Client: A shallow patch of helix and loop offers a binder exposed hydrocarbon mixed with polar groups that water already satisfies. How does a nanobody cover the first without stranding the second? My target is a Schlafen AlbA-2 domain-containing protein from Bacteroidota.

Target sequence: MITANDIKLLVALGEGYNAEFKVSVPSKVRELTEEVCAFANAAGGVLLLGVNDANEIKGISIDNVKRSAIQNSLGDISPHLTCSINLIEVDGKTIGVIEVPSGPNKPYVL

Starting nanobody: DVQLVESGGGLVQPGGSLRLSCAASESLFNMPIMAWYRQGPGEQRELVAVINIGGRTAYADSVKGRFTISRDNAKNMVYLLMSNLRPEDTAVYYCNRINYRPWGQGTQVTVSS

Computed backbone of the complex, before any changes:
């Protein structure tokens, strides 16, 4: 599992082939899941919620309803992809982390 | 089932340099973030350097300016060039991809006068 210190280094590394930052949780959860599919069809990656485009850790606020909606949306990926959202505290701020494998059963669709 | 083999450790005096190597059994193009970790005596393993597939790097504050991570995707090699070594850099060093649980044997670096 990615730690708070790992998140700090990944944020300092910046967005790229394998990392996507979002400052907030998208209102349409499907947008988030589509990016997860893209990572799963490629080399995998990490999606961080609560990091802005200047690579600053801002944190998110997320309730159990929204967390469950994200997790259910990830479960709709076909074929099944083992993938979940985890909440990690970094310097008093909550970061949403989705670690996405390179899927063994490509292609993945929503 | 990727195997990562660390080498290049040894005994070095303070202020010295070492280059660690990490040989991957598969293409590094399938490993978008590679990292070096270290674990000192009685300490938890800590991340010290990361490099993405495009060559962008980031470092822990404790090693910034002294350590350089690099990767040669054609040779499936990841390197850690350590310079101006200090006794507190004494540790077993591991390479791994981010969020991968199996660890190799590591390579011991000892900085002692």
């Amino acid at each position: 599992m990615i730690t708070a210190n790992d998140i700090k280094l990944l944020v300092a590394l910046g967005e790229g082939y394998n990392a996507e930052f979002k400052v907030s949780v998208p209102s349409k959860v499907r947008e988030l899941t589509e990016e997860v599919c893209a990572f799963a069809n490629a080399a995998g990656g990490v999606l961080l919620l609560g990091v802005n485009d200047a690579n600053e850790i801002k944190g998110i606020s997320i309730d159990n309803v929204k967390r469950s909606a994200i997790q259910n949306s990830l479960g709709d990926i076909s074929p099944h992809l083992t993938c979940s959202i985890n909440l990690i505290e970094v310097d008093g701020k909550t970061i949403g982390v989705i670690e996405v494998p390179s899927g063994p059963n490509k292609p993945y669709v929503l | 089932d990727v195997q990562l083999v660390e080498s290049g450790g040894g005994l070095v005096q303070p202020g010295g340099s070492l280059r660690l190597s990490c040989a991957a059994s598969e293409s590094l193009f399938n490993m978008p973030i590679m990292a070096w970790y270290r674990q000192g005596p009685g300490e938890q393993r800590e991340l010290v350097a990361v490099i993405n597939i495009g060559g962008r790097t980031a470092y822990a504050d404790s090693v910034k300016g002294r350590f350089t991570i690099s990767r040669d995707n054609a040779k499936n090699m990841v390197y850690l060039l350590m310079s101006n070594l200090r006794p507190e850099d004494t540790a077993v060093y591991y390479c791994n991809r981010i969020n991968y649980r199996p660890w190799g044997q590591g390579t011991q670096v000892t900085v002692s006068s």

Consultant: Every structure and binding effect here is computed, not measured. Numbering runs sequentially along each chain, not by an antibody scheme. Initially, the nanobody's CDR2 gathers around target Leu13 on a helix, CDR1 reaches target loop residues Asn18 and Ala43, and CDR3 meets target Leu10 and Glu99. Each mutant is compared with its parent, the best design so far.

Client: Binder Gly54, in CDR2, has no lasting target contact. Is the Gly54 to Asp mutant predicted to bind more strongly?

Consultant: No, it appears comparable, and the parent stays. Its placement on the target is uncertain, so I cannot say what the carboxylate does.

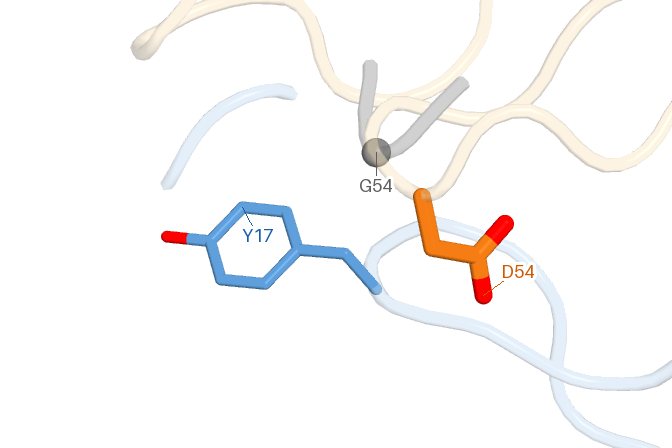
Gly54 to Asp near target Tyr17, with the old residue gray, the new one orange and the target blue. These views use one predicted model apiece and draw its polar contacts as dashes; the description keeps to bonds found in a majority of the models.

Client: Next come Ile51 to Leu, Asn52 to Trp, Ala58 to Arg and Asn99 to Trp. Ile51 makes no regular contact, Asn52 touches target Leu13, Ala58 target Ala12 and Leu13, and Asn99 target Glu99. Can I order this without losing binding?

Consultant: No, predicted binding drops. No reliable arrangement emerges. Three much larger side chains may crowd the interface, but none can be blamed individually.

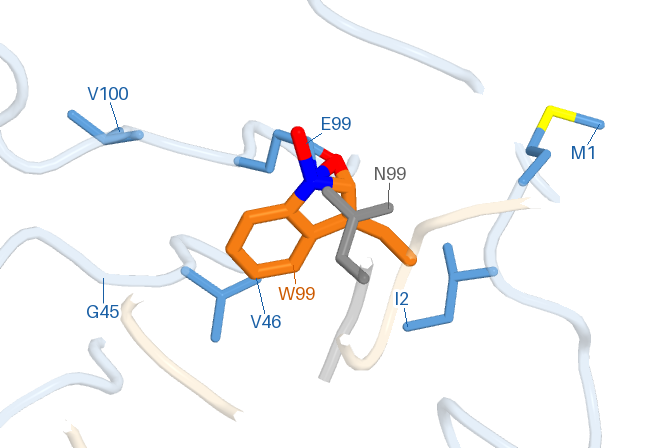
Asn99 to Trp beside target Met1, Ile2, Val46 and Glu99.

Client: Rate Tyr59 to Met, where the binder's tyrosine only grazes target Leu9.

Consultant: Most likely neutral for predicted binding, so it is not kept. Methionine grazes the same leucine, while binder Ile33 loses touch with target Asn18. The ring seems to contribute little.

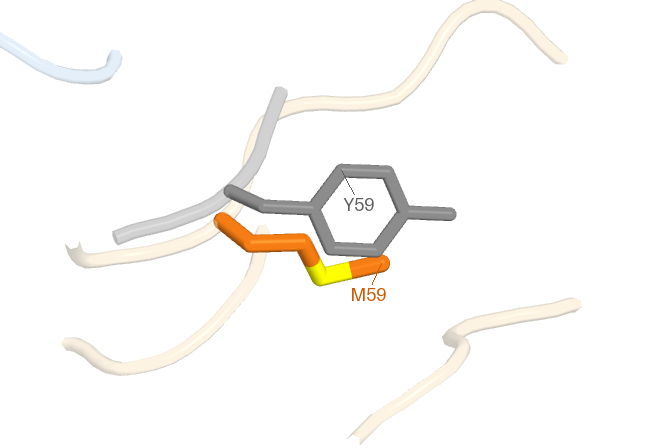
Tyr59 to Met, with no target residue near enough to draw.

Client: Does Asn99 to Pro gain or lose affinity? This CDR3 asparagine rests against target Glu99.

Consultant: It gains a great deal of predicted affinity and becomes the parent. Proline still meets target Glu99, and binder Tyr100 now reaches target Met1, although binder Ile33 leaves target Leu13 and Asn18. Proline's ring restricts the backbone, so it may hold CDR3 in a shape that fits.

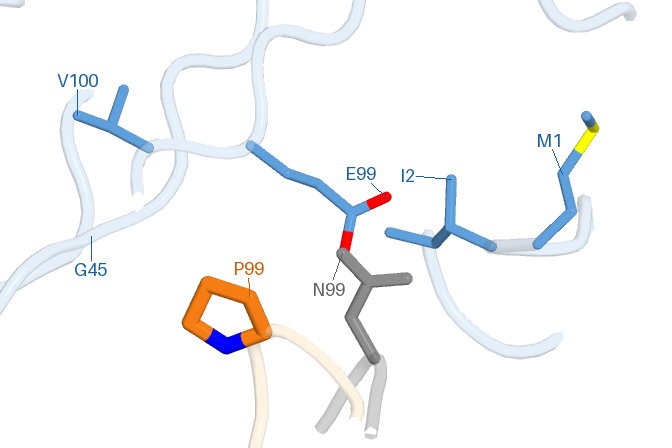
Asn99 to Pro among target Met1, Ile2, Gly45, Glu99 and Val100.

Client: Consider Val50 to Gln, Arg56 to Trp, Thr57 to Phe and Tyr59 to Leu. Val50 and Arg56 lie against target Leu13, with Arg56 hydrogen-bonding to its backbone. Thr57 brushes that leucine, and Tyr59 target Leu9. Is stronger binding predicted?

Consultant: No, it appears far weaker, with no dependable bound structure. A polar amide beside the leucine or removal of arginine's hydrogen bond could each contribute.

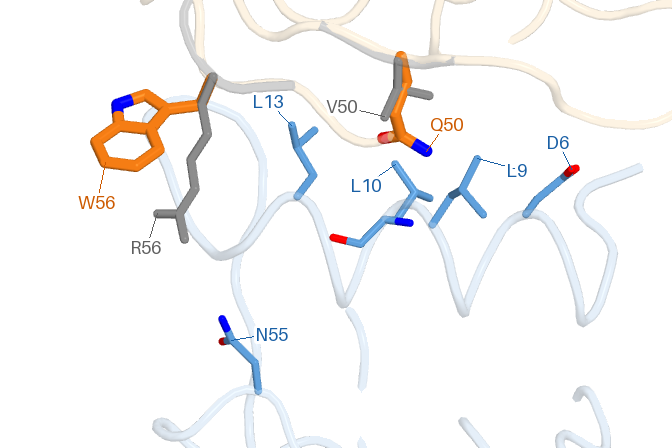
Val50 to Gln and Arg56 to Trp, laid onto the parent's pose, near target Leu9, Leu10 and Leu13.

Client: Can I safely order Phe29 to Thr, Val50 to Thr, Arg56 to Gly and Tyr59 to Val? Phe29 skims target Ala43, Val50 and Arg56 meet target Leu13, and Tyr59 skims target Leu9.

Consultant: No, binding is expected to drop sharply. The mutant cannot be placed with confidence. Together these mutations remove much nonpolar surface, which may leave the target helix poorly covered.

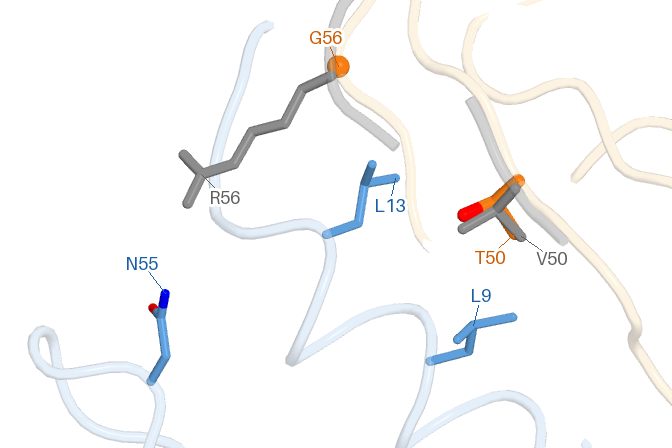
Val50 to Thr and Arg56 to Gly near target Leu9 and Leu13.

Client: Rate Val50 to Phe, Tyr59 to Arg, Ile98 to Met and Pro99 to Thr. In order, the old residues touch target Leu13, Leu9 (faintly), Leu10 and Glu99.

Consultant: Very harmful to predicted binding, and the new contacts are unresolved. Giving up the helpful proline is a plausible cause, though the other mutations confound it.

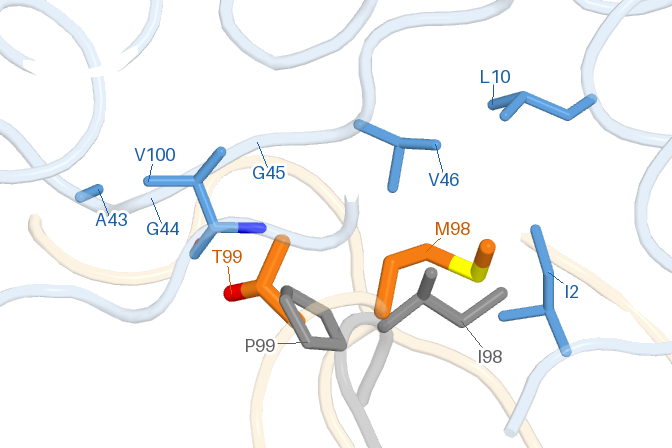
Pro99 to Thr and Ile98 to Met near target Ile2, Leu10, Val46 and Val100.

Client: Binder Ala58 sits against target Ala12 and Leu13. Does Ala58 to Ser gain or lose affinity?

Consultant: It loses predicted affinity. Serine keeps both contacts, adds target Leu9 and hydrogen-bonds to its backbone, while binder Ile33 loses target Leu10. A hydroxyl must shed water to enter this nonpolar spot, and the new bond may not repay that cost.

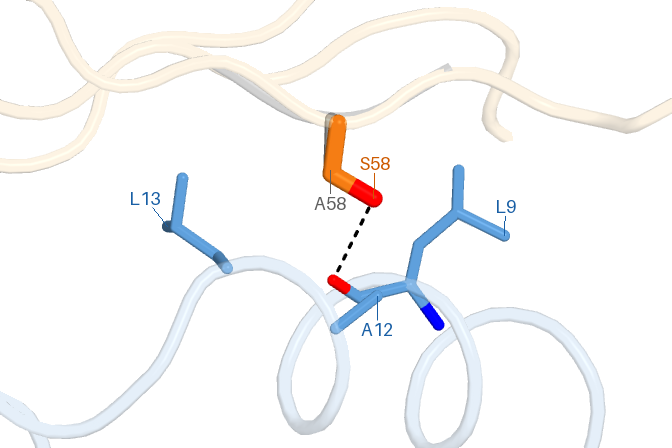
Ala58 to Ser beside target Leu9, Ala12 and Leu13.

Client: Take Met31 to Phe, Pro32 to Phe, Arg56 to Lys and Tyr100 to Phe. Met31 has no settled partner, Pro32 touches target Asn18 and Ala43, Arg56 target Leu13, and Tyr100 target Met1. Is this predicted to bind more strongly?

Consultant: Yes, it appears stronger, and all four carry forward. Binder Phe31 meets target Tyr17 and makes a backbone hydrogen bond to target Asn18. Phe32 covers target Ala43, Lys56 preserves arginine's contacts, and Phe100 meets target Ile2, with a backbone hydrogen bond to target Glu99. Binder Tyr37 gains a hydrogen bond to target Asp6. Binder Ile33 regains target Leu13 and Asn18, though it and Ile98 leave target Leu10. The rings may seat both loops better, but the credit belongs to the group.

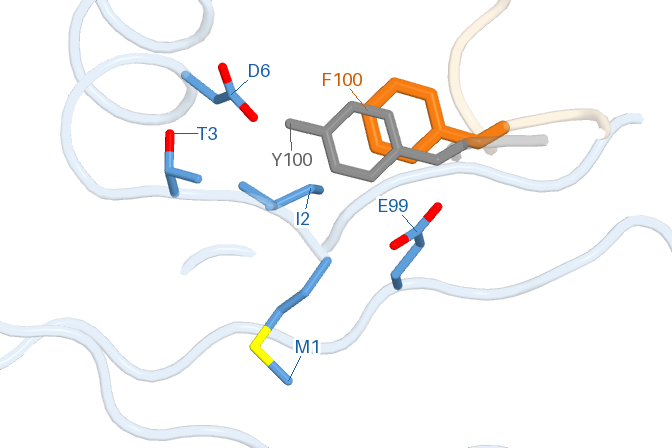
Tyr100 to Phe near target Met1, Ile2, Asp6 and Glu99.

Client: Can I order Phe31 to Tyr, Asn52 to Val, Ala58 to Ile and Phe100 to Arg without risking binding? Phe31 engages target Tyr17 and Asn18, Asn52 and Ala58 flank target Leu13, and Phe100 meets target Ile2 and Glu99.

Consultant: No, computed binding falls steeply, and no trustworthy complex results. Branched side chains might crowd the helix, and arginine could be a poor partner for the target's isoleucine.

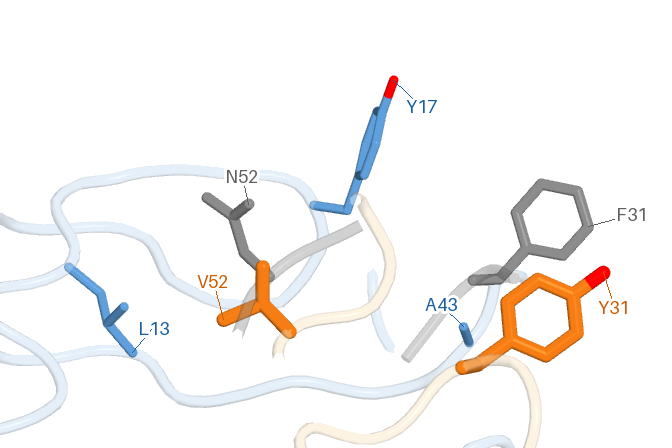
Phe31 to Tyr and Asn52 to Val with target Leu13, Tyr17 and Ala43.

Client: Rate Phe29 to Glu. In this parent, that CDR1 phenylalanine has no consistent target contact.

Consultant: Most likely very harmful, according to the prediction. Glutamate finds no steady partner either, yet binder Tyr37 and Leu47 lose hydrogen bonds to target Asp6 and Asn5, respectively, and binder Pro99 leaves target Glu99. Local contacts do not explain this. The ring may support CDR1 from within.

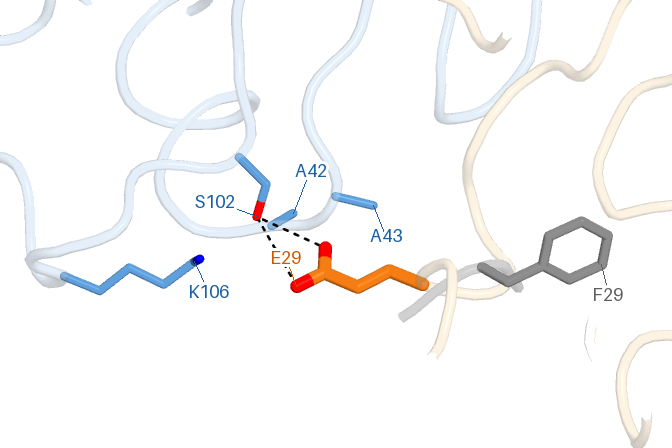
Phe29 to Glu, with the parent laid onto the new pose, near target Ala42, Ala43, Ser102 and Lys106.

Client: Binder Phe32 covers target Ala43. Does reverting Phe32 to Pro gain or lose affinity?

Consultant: It loses predicted affinity heavily. Proline touches target Asn18 and Ala43, but binder Phe31 loses its hold on target Tyr17 and Asn18, and binder Ile33 leaves target Leu13. This suggests that Phe32 helps position its neighbors.

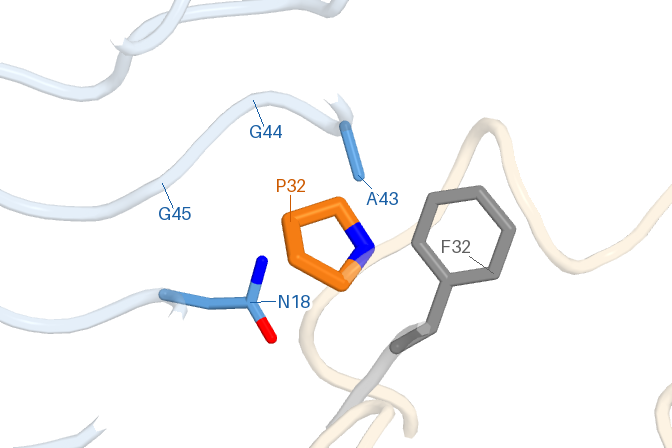
Phe32 to Pro beside target Asn18, Ala43, Gly44 and Gly45.

Client: Binder Val50, in CDR2, contacts target Leu13. Is Val50 to Leu predicted to bind more strongly?

Consultant: Yes, it appears stronger and becomes the parent. Leucine spans target Leu9, Leu10 and Leu13, and binder Ile98 recovers target Leu10. One extra carbon probably fills space against the helix. Glutamine, threonine and phenylalanine may be too polar or bulky, though each appears only alongside other mutations.

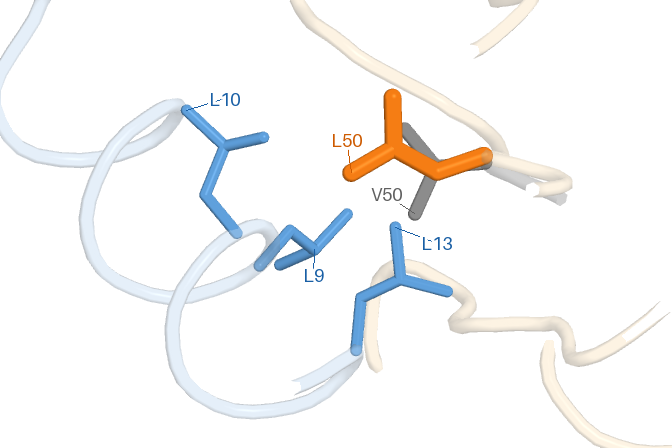
Val50 to Leu against target Leu9, Leu10 and Leu13.

Client: Would binding survive Phe31 to Asn, Ile33 to Tyr, Ile53 to Met and Phe100 to Leu? Phe31 and Ile53 touch target Tyr17, Ile33 target Leu13 and Asn18, and Phe100 target Met1, Ile2 and Glu99.

Consultant: A large drop is predicted. Binder Asn31 still touches target Tyr17, and Tyr33 makes broad contact, including hydrogen bonds to the backbone of target Gly14 and Gly16. However, binder Met53 and Leu100 disengage, and Pro99 trades target Glu99 and Val100 for Gly45. Gains around one residue apparently cannot offset the losses elsewhere.

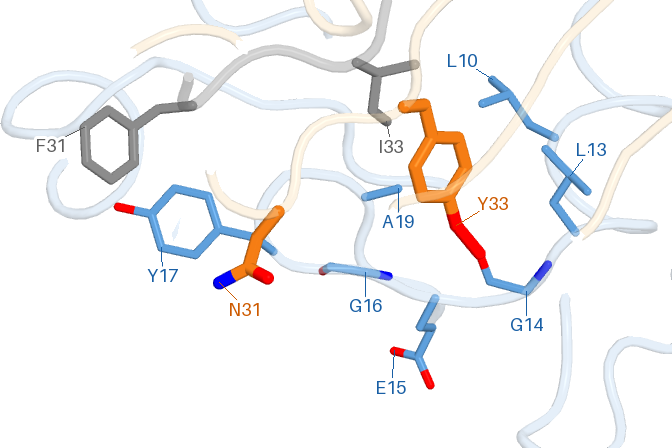
Ile33 to Tyr and Phe31 to Asn near target Leu10, Leu13, Gly14, Gly16 and Tyr17.

Client: Rate Asn52 to Leu, where the binder's asparagine leans on target Leu13.

Consultant: Very harmful to modelled binding, with no convincing placement to inspect. Leucine looks like a natural partner, but asparagine's compact amide may support the CDR2 turn. The mutants carrying tryptophan or valine here fit that reading.

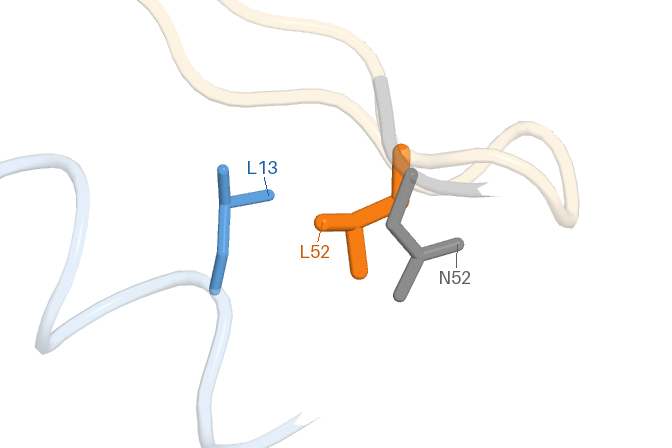
Asn52 to Leu beside target Leu13.

Client: Is affinity gained or lost with Leu28 to Tyr, Phe32 to Tyr, Ile98 to Met and Pro99 to Leu? Leu28 brushes target Ser102, Phe32 meets target Ala43, Ile98 target Leu10, and Pro99 target Gly44, Glu99, Val100 and Pro101.

Consultant: Much predicted affinity is lost, and the nanobody shifts. Its Tyr28 lacks a partner, Tyr32 meets target Asn18 and Ala43, Met98 keeps target Leu10, and Leu99 moves to target Ile2 and Val46. Binder Phe31 and Tyr37 lose their hydrogen bonds, while Lys56 gains one to target Ala12's backbone. Replacing proline is again a suspect, though not isolated.

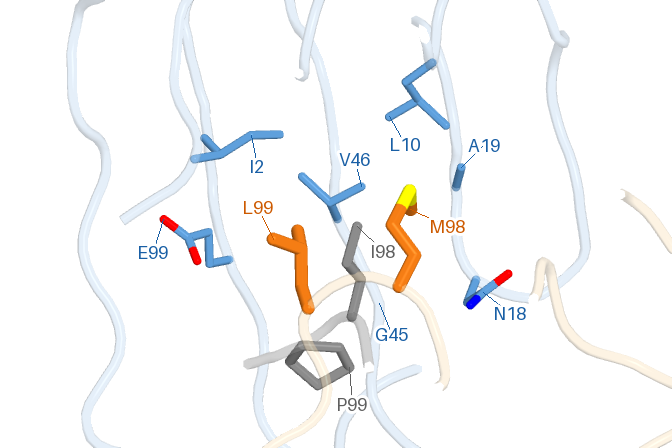
Pro99 to Leu and Ile98 to Met near target Ile2, Leu10, Val46 and Glu99.

Client: Binder Lys56 lies along target Leu13 and hydrogen-bonds to its backbone. Is Lys56 to Met predicted to bind more strongly?

Consultant: No, it appears comparable, so lysine stays. Methionine lacks the bond and hardly reaches the leucine, suggesting that this interaction is dispensable.

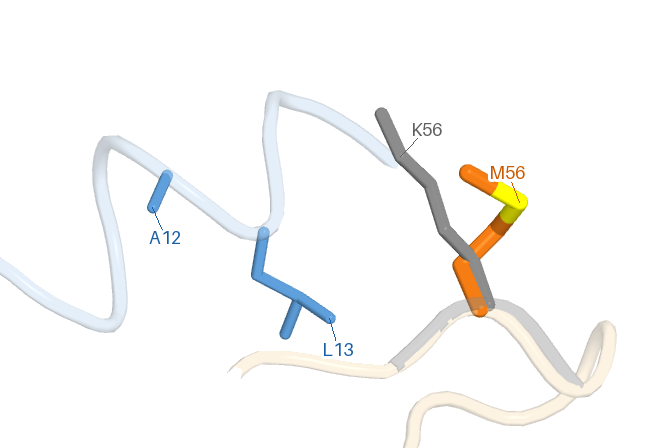
Lys56 to Met near target Ala12 and Leu13.

Client: Which design is best overall?

Consultant: The one carrying Met31 to Phe, Pro32 to Phe, Val50 to Leu, Arg56 to Lys, Asn99 to Pro and Tyr100 to Phe. It is predicted to bind far better than the start, with a confidently modelled interface.

Final nanobody: DVQLVESGGGLVQPGGSLRLSCAASESLFNFFIMAWYRQGPGEQRELVALINIGGKTAYADSVKGRFTISRDNAKNMVYLLMSNLRPEDTAVYYCNRIPFRPWGQGTQVTVSS

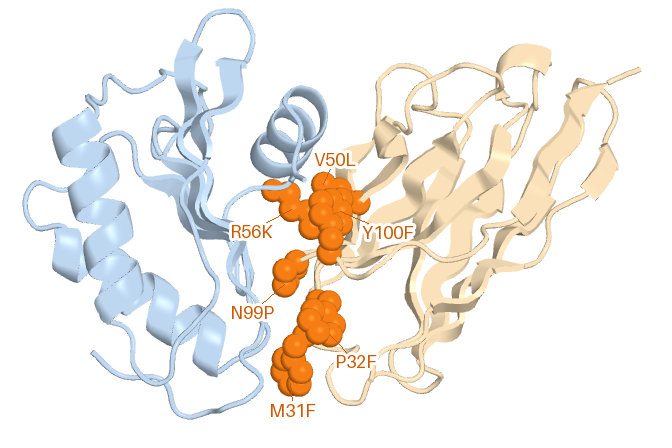
The final complex, with the target pale blue, the binder pale orange and side chains that differ from the start as orange spheres.

Client: What does this target want from a binder?

Consultant: The predictions favor closely fitted, mostly nonpolar cover for target Leu9, Leu10 and Leu13, supplied by binder Ile33, Leu47, Leu50, Ala58 and Ile98. In CDR3, they favor Pro99 against the target strand, with Phe100 over target Met1 and Ile2. In CDR1, they favor Phe32 on target Ala43, with Phe31 joining binder Ile53 at target Tyr17, though Phe31 and Phe100 are never changed alone. Hydrogen bonds to target Asp6, Asn18 and Glu99 accompany this packing.

On the binder, methionine is tolerated at 56 and 59. The predictions argue against serine at 58, leucine at 52, glutamate at 29 and proline at 32. An added hydrogen bond or a greasier side chain need not help, and even a residue off the interface can be costly to replace.